# Designing a nanobody against a phage tail protein

The target is a phage tail protein: MKKNECTSLKTALLTPQPVVSEAVLLGTPVWLRRMTAAELIGHEEAMAAAQVEGDPRKASEISIQIIIDSLVQPDGTLIPVEDKPTAAELLAVHDNVVLLEAVGIVKRHAIGRLEDAEKN

The starting nanobody, numbered sequentially: QVQLVESGGGLVQAGGSLRLSCAASGSSISDYRMGWYRQAPGKQRDFLAVITRGGSTFYADSVKGRFTISRDNAKNTAYLQMNSLKVEDTAVYYCAAFDFLDFDLIYWGQGTQVTVSS

All structures here are predicted, and every outcome comes from scoring their interfaces rather than from measurement.

## R33→D/F58→K/F98→W

What does R33→D/F58→K/F98→W, one mutation in each CDR loop, do to the starting binder? It ranks far worse, with no reliable pose, so the start remains the incumbent. Binder R33 lies against target M47 and A48 and hydrogen-bonds to Q51, which binder F98 grazes. Binder F58 covers target A48, A49 and V52, a nonpolar patch that probably suits lysine poorly.

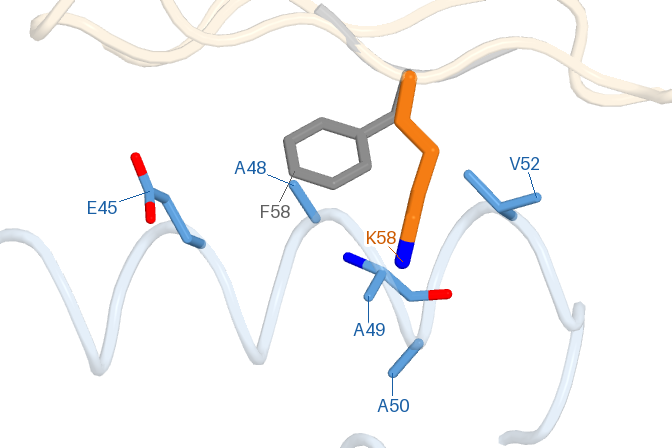
F58→K overlaid on the earlier pose near target A48, A49 and V52, with the old side chain gray, the new one orange and target residues blue. In every panel, a dashed line is a polar contact in that particular model; some don't hold up in repeat predictions, and the text doesn't count them.

## R33→T/V50→P/R53→H/F58→Y

How does R33→T/V50→P/R53→H/F58→Y fare in CDR1 and CDR2? It ranks better and becomes the incumbent. Binder T33 trades arginine's contacts for a hydrogen bond to target E44. Binder H53 replaces a salt bridge to E44 with a hydrogen bond, keeps the backbone bond and reaches target I41. Both P50 and Y58 stay on target A48, while contact with target V52 passes from position 58 to 50.

As the pose shifts, binder D104 gains a salt bridge to target K107, and framework Y37 loses its bond to target Q51. Compact donors around the E44 carboxylate may help, but no mutation is tested alone.

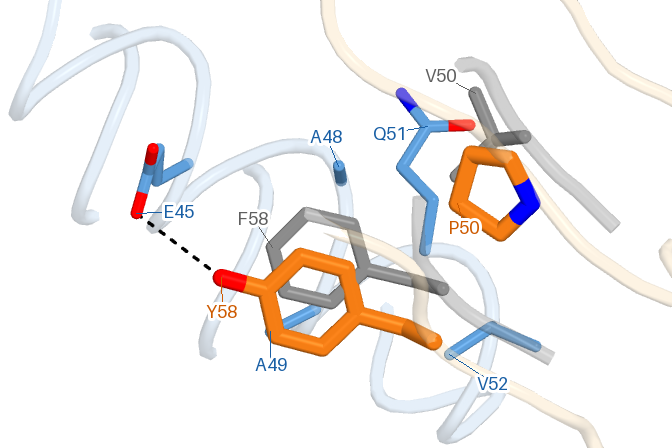
F58→Y and V50→P beside target A48, A49 and V52.

## P50→V/Y58→W/L101→F/D102→T

Does P50→V/Y58→W/L101→F/D102→T help or hurt? It is expected to hurt greatly, and the binder cannot be placed with confidence. In the incumbent's CDR3, L101 rests on target L40 and I111, and D102 pairs with target K107. Threonine removes that charge, while the larger rings at 58 and 101 may crowd their patches.

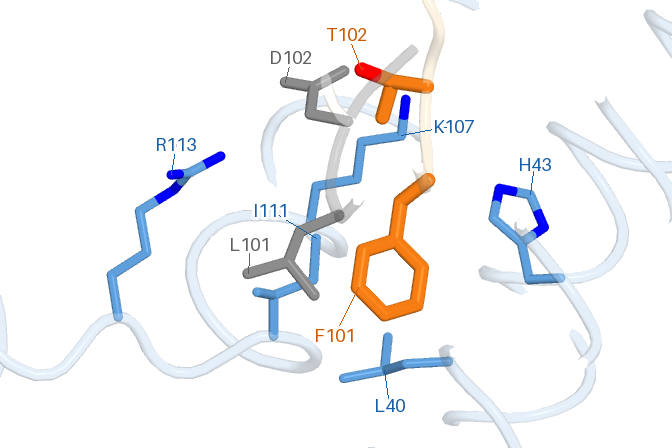
L101→F and D102→T overlaid near target L40, K107 and I111.

## P50→E/S56→E/Y58→K/Y59→D

What if CDR2 takes on charges through P50→E/S56→E/Y58→K/Y59→D? Predicted affinity decreases sharply, and no dependable pose emerges. Binder S56 hydrogen-bonds to target E45, which would probably repel a glutamate. Binder P50 and Y58 cover the nonpolar surface around target A48, where burying charge is likely costly.

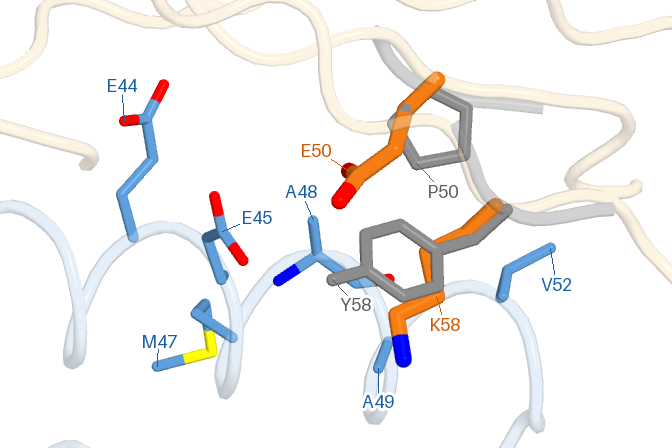
Y58→K and P50→E overlaid near target E45, A48 and V52.

## T33→K/Y58→K/L101→Y/D102→G

Where does T33→K/Y58→K/L101→Y/D102→G land? It is far inferior by the score, and its contacts are uncertain. Glycine cannot make binder D102's salt bridge to target K107, and position 58 again loses its ring. Binder K33 might seem a partner for target E44, but it does not rescue this combination.

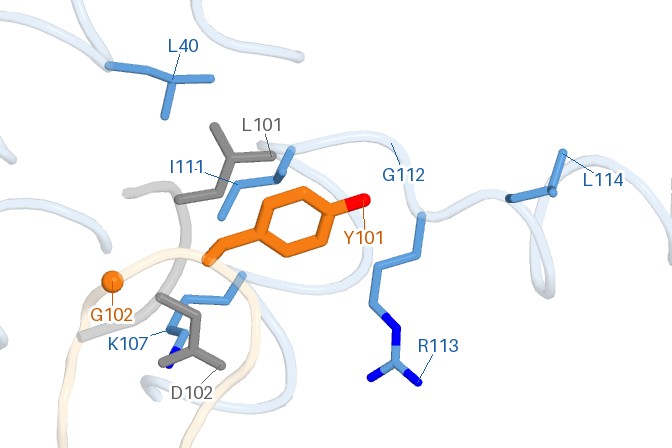
L101→Y and D102→G beside target L40, K107 and I111.

## T33→R/P50→V/Y58→H/D104→G

What comes of T33→R/P50→V/Y58→H/D104→G, which restores two starting residues? It ranks much worse and has no trustworthy pose. The mutations remove the threonine bonded to target E44 and the aspartate paired with target K107. Histidine may also cover target A48 and A49 less well than tyrosine.

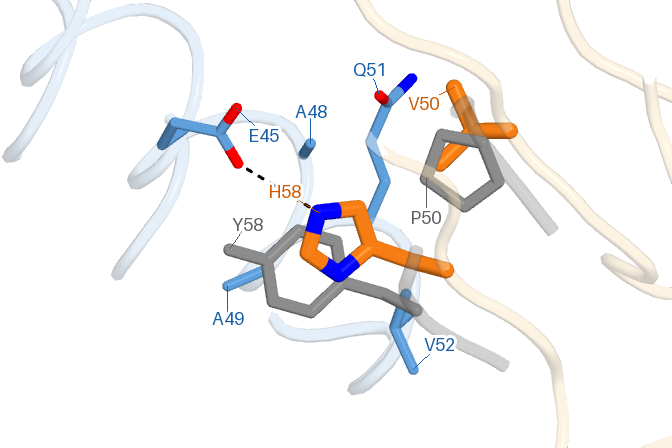
Y58→H and P50→V beside target A48, A49 and V52.

## T52→N/Y59→W/D104→L

Which way does T52→N/Y59→W/D104→L move predicted affinity? It decreases steeply, leaving the pose unresolved. Binder T52 sits against target E44 and E45, where asparagine may fit differently, while binder Y59 only brushes target V52. Leucine at 104 cannot keep the salt bridge to target K107.

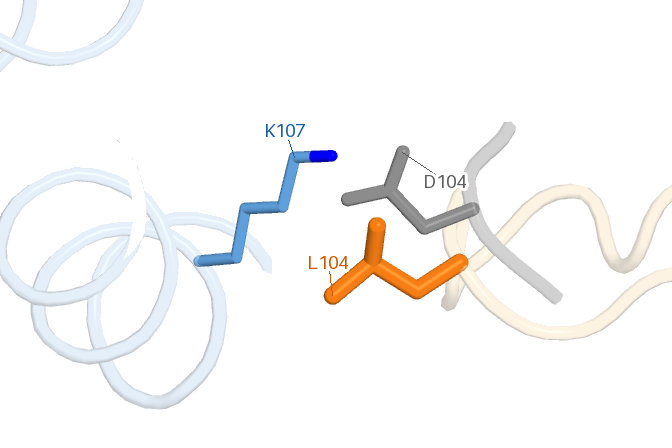
D104→L overlaid near target K107.

## H53→R/D102→K/L105→E

How does H53→R/D102→K/L105→E compare with the incumbent? It is inferior by the score and is dropped. In a shifted pose, binder R53 regains its salt bridge to target E44 but lacks histidine's contact with target I41. Neither K102 nor E105 holds a steady contact. Reversing the charge that paired with target K107 plausibly outweighs any gain.

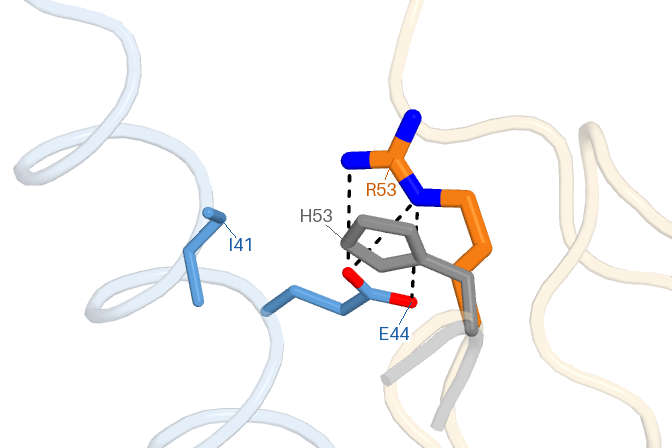
H53→R beside target I41 and E44.

## T33→W/Y58→H/F103→L

What happens when T33→W/Y58→H/F103→L redistributes the aromatic rings? The step is expected to hurt badly and gives no clear placement. Tryptophan may be too bulky where binder T33 meets target E44. The other mutations alter binder Y58, on target A48 and A49, and binder F103, which spans target E44, M47 and A48.

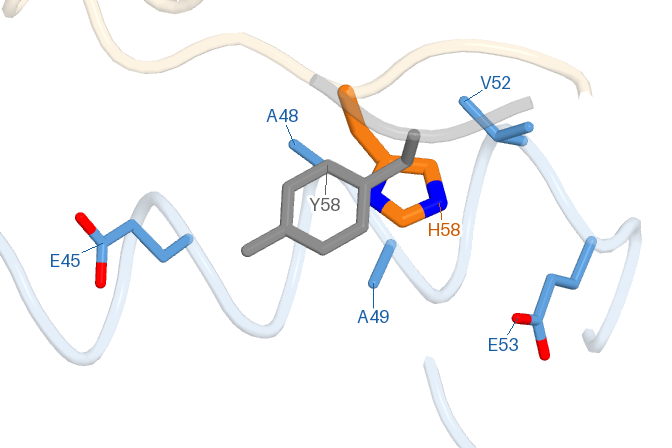
Y58→H beside target E45, A48 and A49.

## T33→R/P50→Y/S56→N

Does T33→R/P50→Y/S56→N, with three larger side chains, rank better or worse? It ranks far worse, without a credible pose. The binder's small T33, P50 and S56 already reach target E44, A48 and E45 respectively, so extra bulk may push it off this helix.

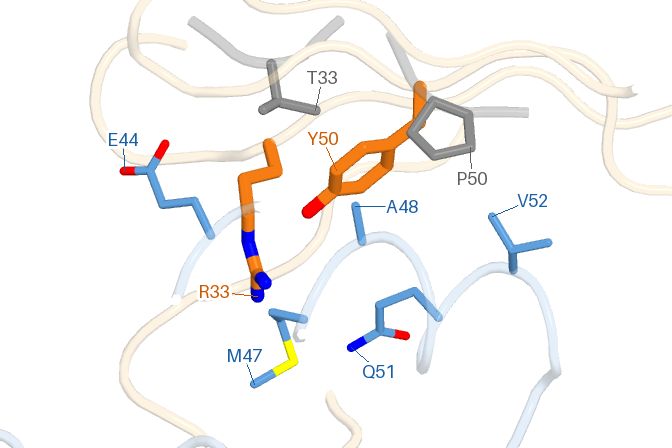
P50→Y and T33→R beside target E44, A48 and V52.

## Y58→V/D99→T/L101→V

And what about the beta-branched residues of Y58→V/D99→T/L101→V? Predicted affinity decreases greatly, and the new contacts cannot be read reliably. Valine may be too short to replace binder Y58 on target A48 and A49, or binder L101 on target L40 and I111. Binder D99 has only a glancing contact with target R113 to lose.

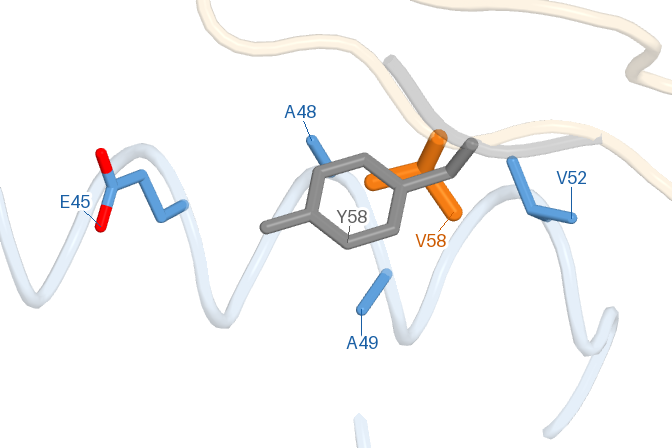
Y58→V beside target A48, A49 and V52.

## P50→W/T52→R/F100→Y

What is the effect of P50→W/T52→R/F100→Y? The variant is much inferior by the score, with its position on the target in doubt. Binder P50 touches target A48 and V52, and binder T52 and F100 both meet target E44. Overfilling the two CDR2 positions is a plausible cause, though tyrosine's added hydroxyl could also matter.

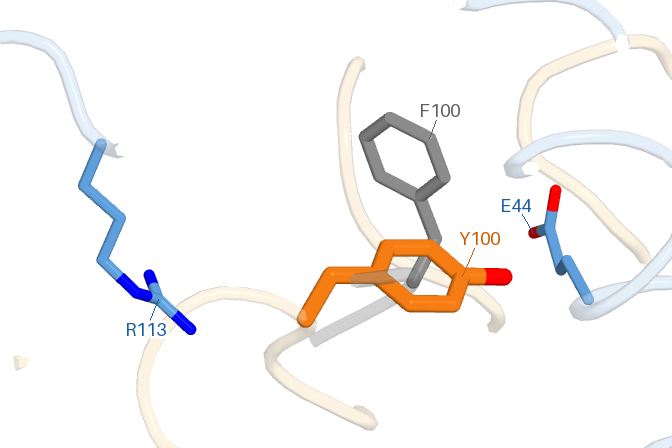
F100→Y overlaid near target E44 and R113.

## T33→V/F100→W/D102→E/D104→Y

How is T33→V/F100→W/D102→E/D104→Y expected to affect binding? It is expected to hurt severely, and no convincing pose appears. Valine lacks threonine's hydroxyl for bonding to target E44. Of the two binder aspartates paired with target K107, one grows longer and the other loses its charge, which may disturb that pairing.

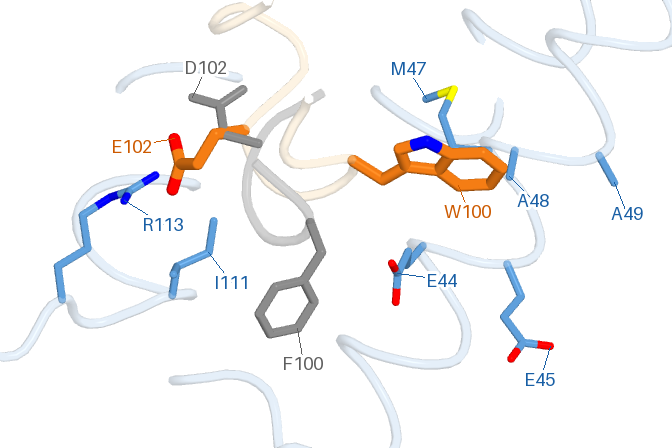
F100→W and D102→E overlaid near target E44, M47 and R113.

## M34→I/F103→D/L105→T

What follows from M34→I/F103→D/L105→T? Predicted affinity increases, and all three mutations enter the incumbent. Binder position 103 leaves target E44, M47 and A48 to form a salt bridge with target K107, while binder D104 loses its own. In the shifted pose, binder F100 takes over target M47 and A48, and binder Y58 adds target E45.

This exchange of roles may explain why losing a ring is tolerated. Neither I34 nor T105 steadily touches the target, though either could shape its loop.

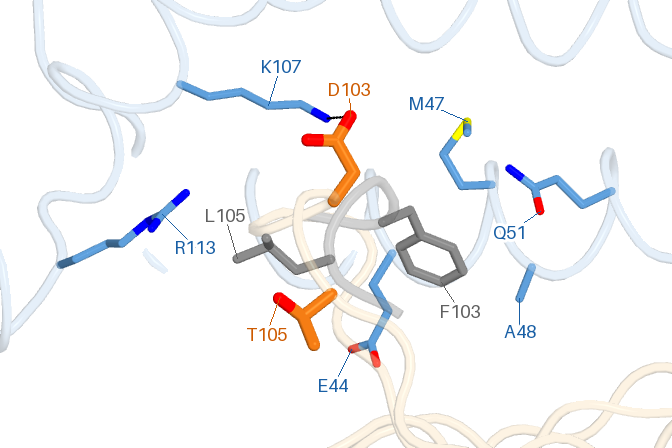
F103→D and L105→T beside target M47, K107 and R113.

## H53→Y/Y58→L/Y59→V/L101→G

How does this incumbent respond to H53→Y/Y58→L/Y59→V/L101→G? The variant ranks much worse, lacks a reliable pose and is discarded. Glycine removes the side chain lying on target L40, H43 and I111 and may loosen CDR3. The step also replaces the histidine bonded to target E44 and the ring over target E45, A48 and A49.

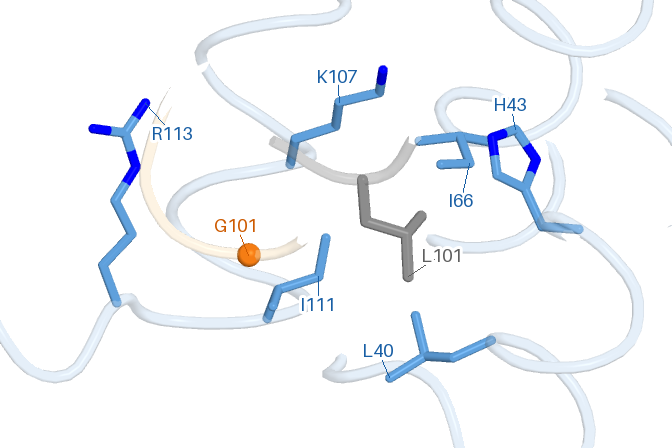
L101→G overlaid near target L40, H43 and I111.

## D31→E/T57→A/Y58→F

Where does D31→E/T57→A/Y58→F rank? It is superior by the score and is kept. Binder F58 covers target E45, A48 and A49 just as tyrosine does, suggesting that the hydroxyl is dispensable. Positions 31 and 57 make no lasting target contact before or after, so the contacts do not explain the gain.

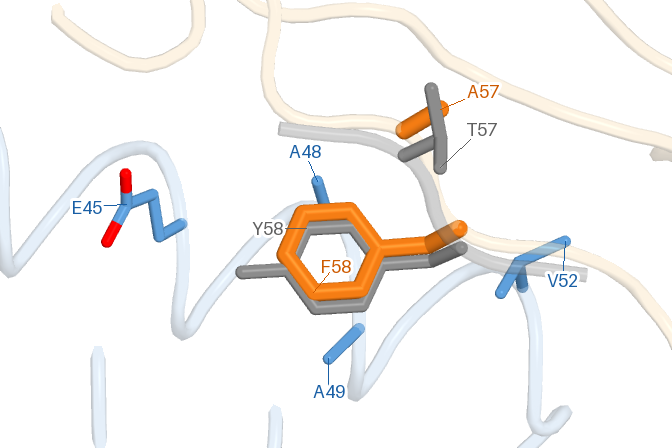
Y58→F and T57→A with target E45, A48 and A49.

## What this target wants from a binder

The best design overall comes from that last step: QVQLVESGGGLVQAGGSLRLSCAASGSSISEYTIGWYRQAPGKQRDFLAPITHGGSAFYADSVKGRFTISRDNAKNTAYLQMNSLKVEDTAVYYCAAFDFLDDDTIYWGQGTQVTVSS

It ranks far better than the start and has a confidently predicted interface. It carries D31→E/R33→T/M34→I/V50→P/R53→H/T57→A/F103→D/L105→T, with position 58 back at phenylalanine.

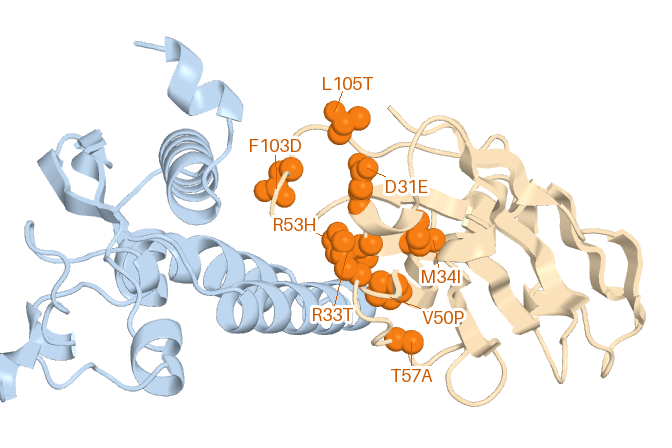
The final complex, with the target pale blue, the binder pale orange and side chains that differ from the start as orange spheres.

The predictions favor compact polar residues around target E44 and E45: binder T33, H53 and S56 supply hydrogen bonds, and T52 fits alongside. Further along that helix, the surface from target M47 to V52 suits the binder's framework F47, a small P50, and phenylalanine at 100, with phenylalanine or tyrosine at 58. In CDR3, they also favor leucine at 101 against target L40, H43 and I111, followed by aspartates at 102 and 103 that pair with target R113 and K107 respectively.

Because the mutations come in groups, what to avoid is an inference. The predictions disfavor combinations that put bulk at binder positions 33, 50 or 52, place charge over the target's alanines, shorten binder L101, or remove an acid facing target K107 without supplying another.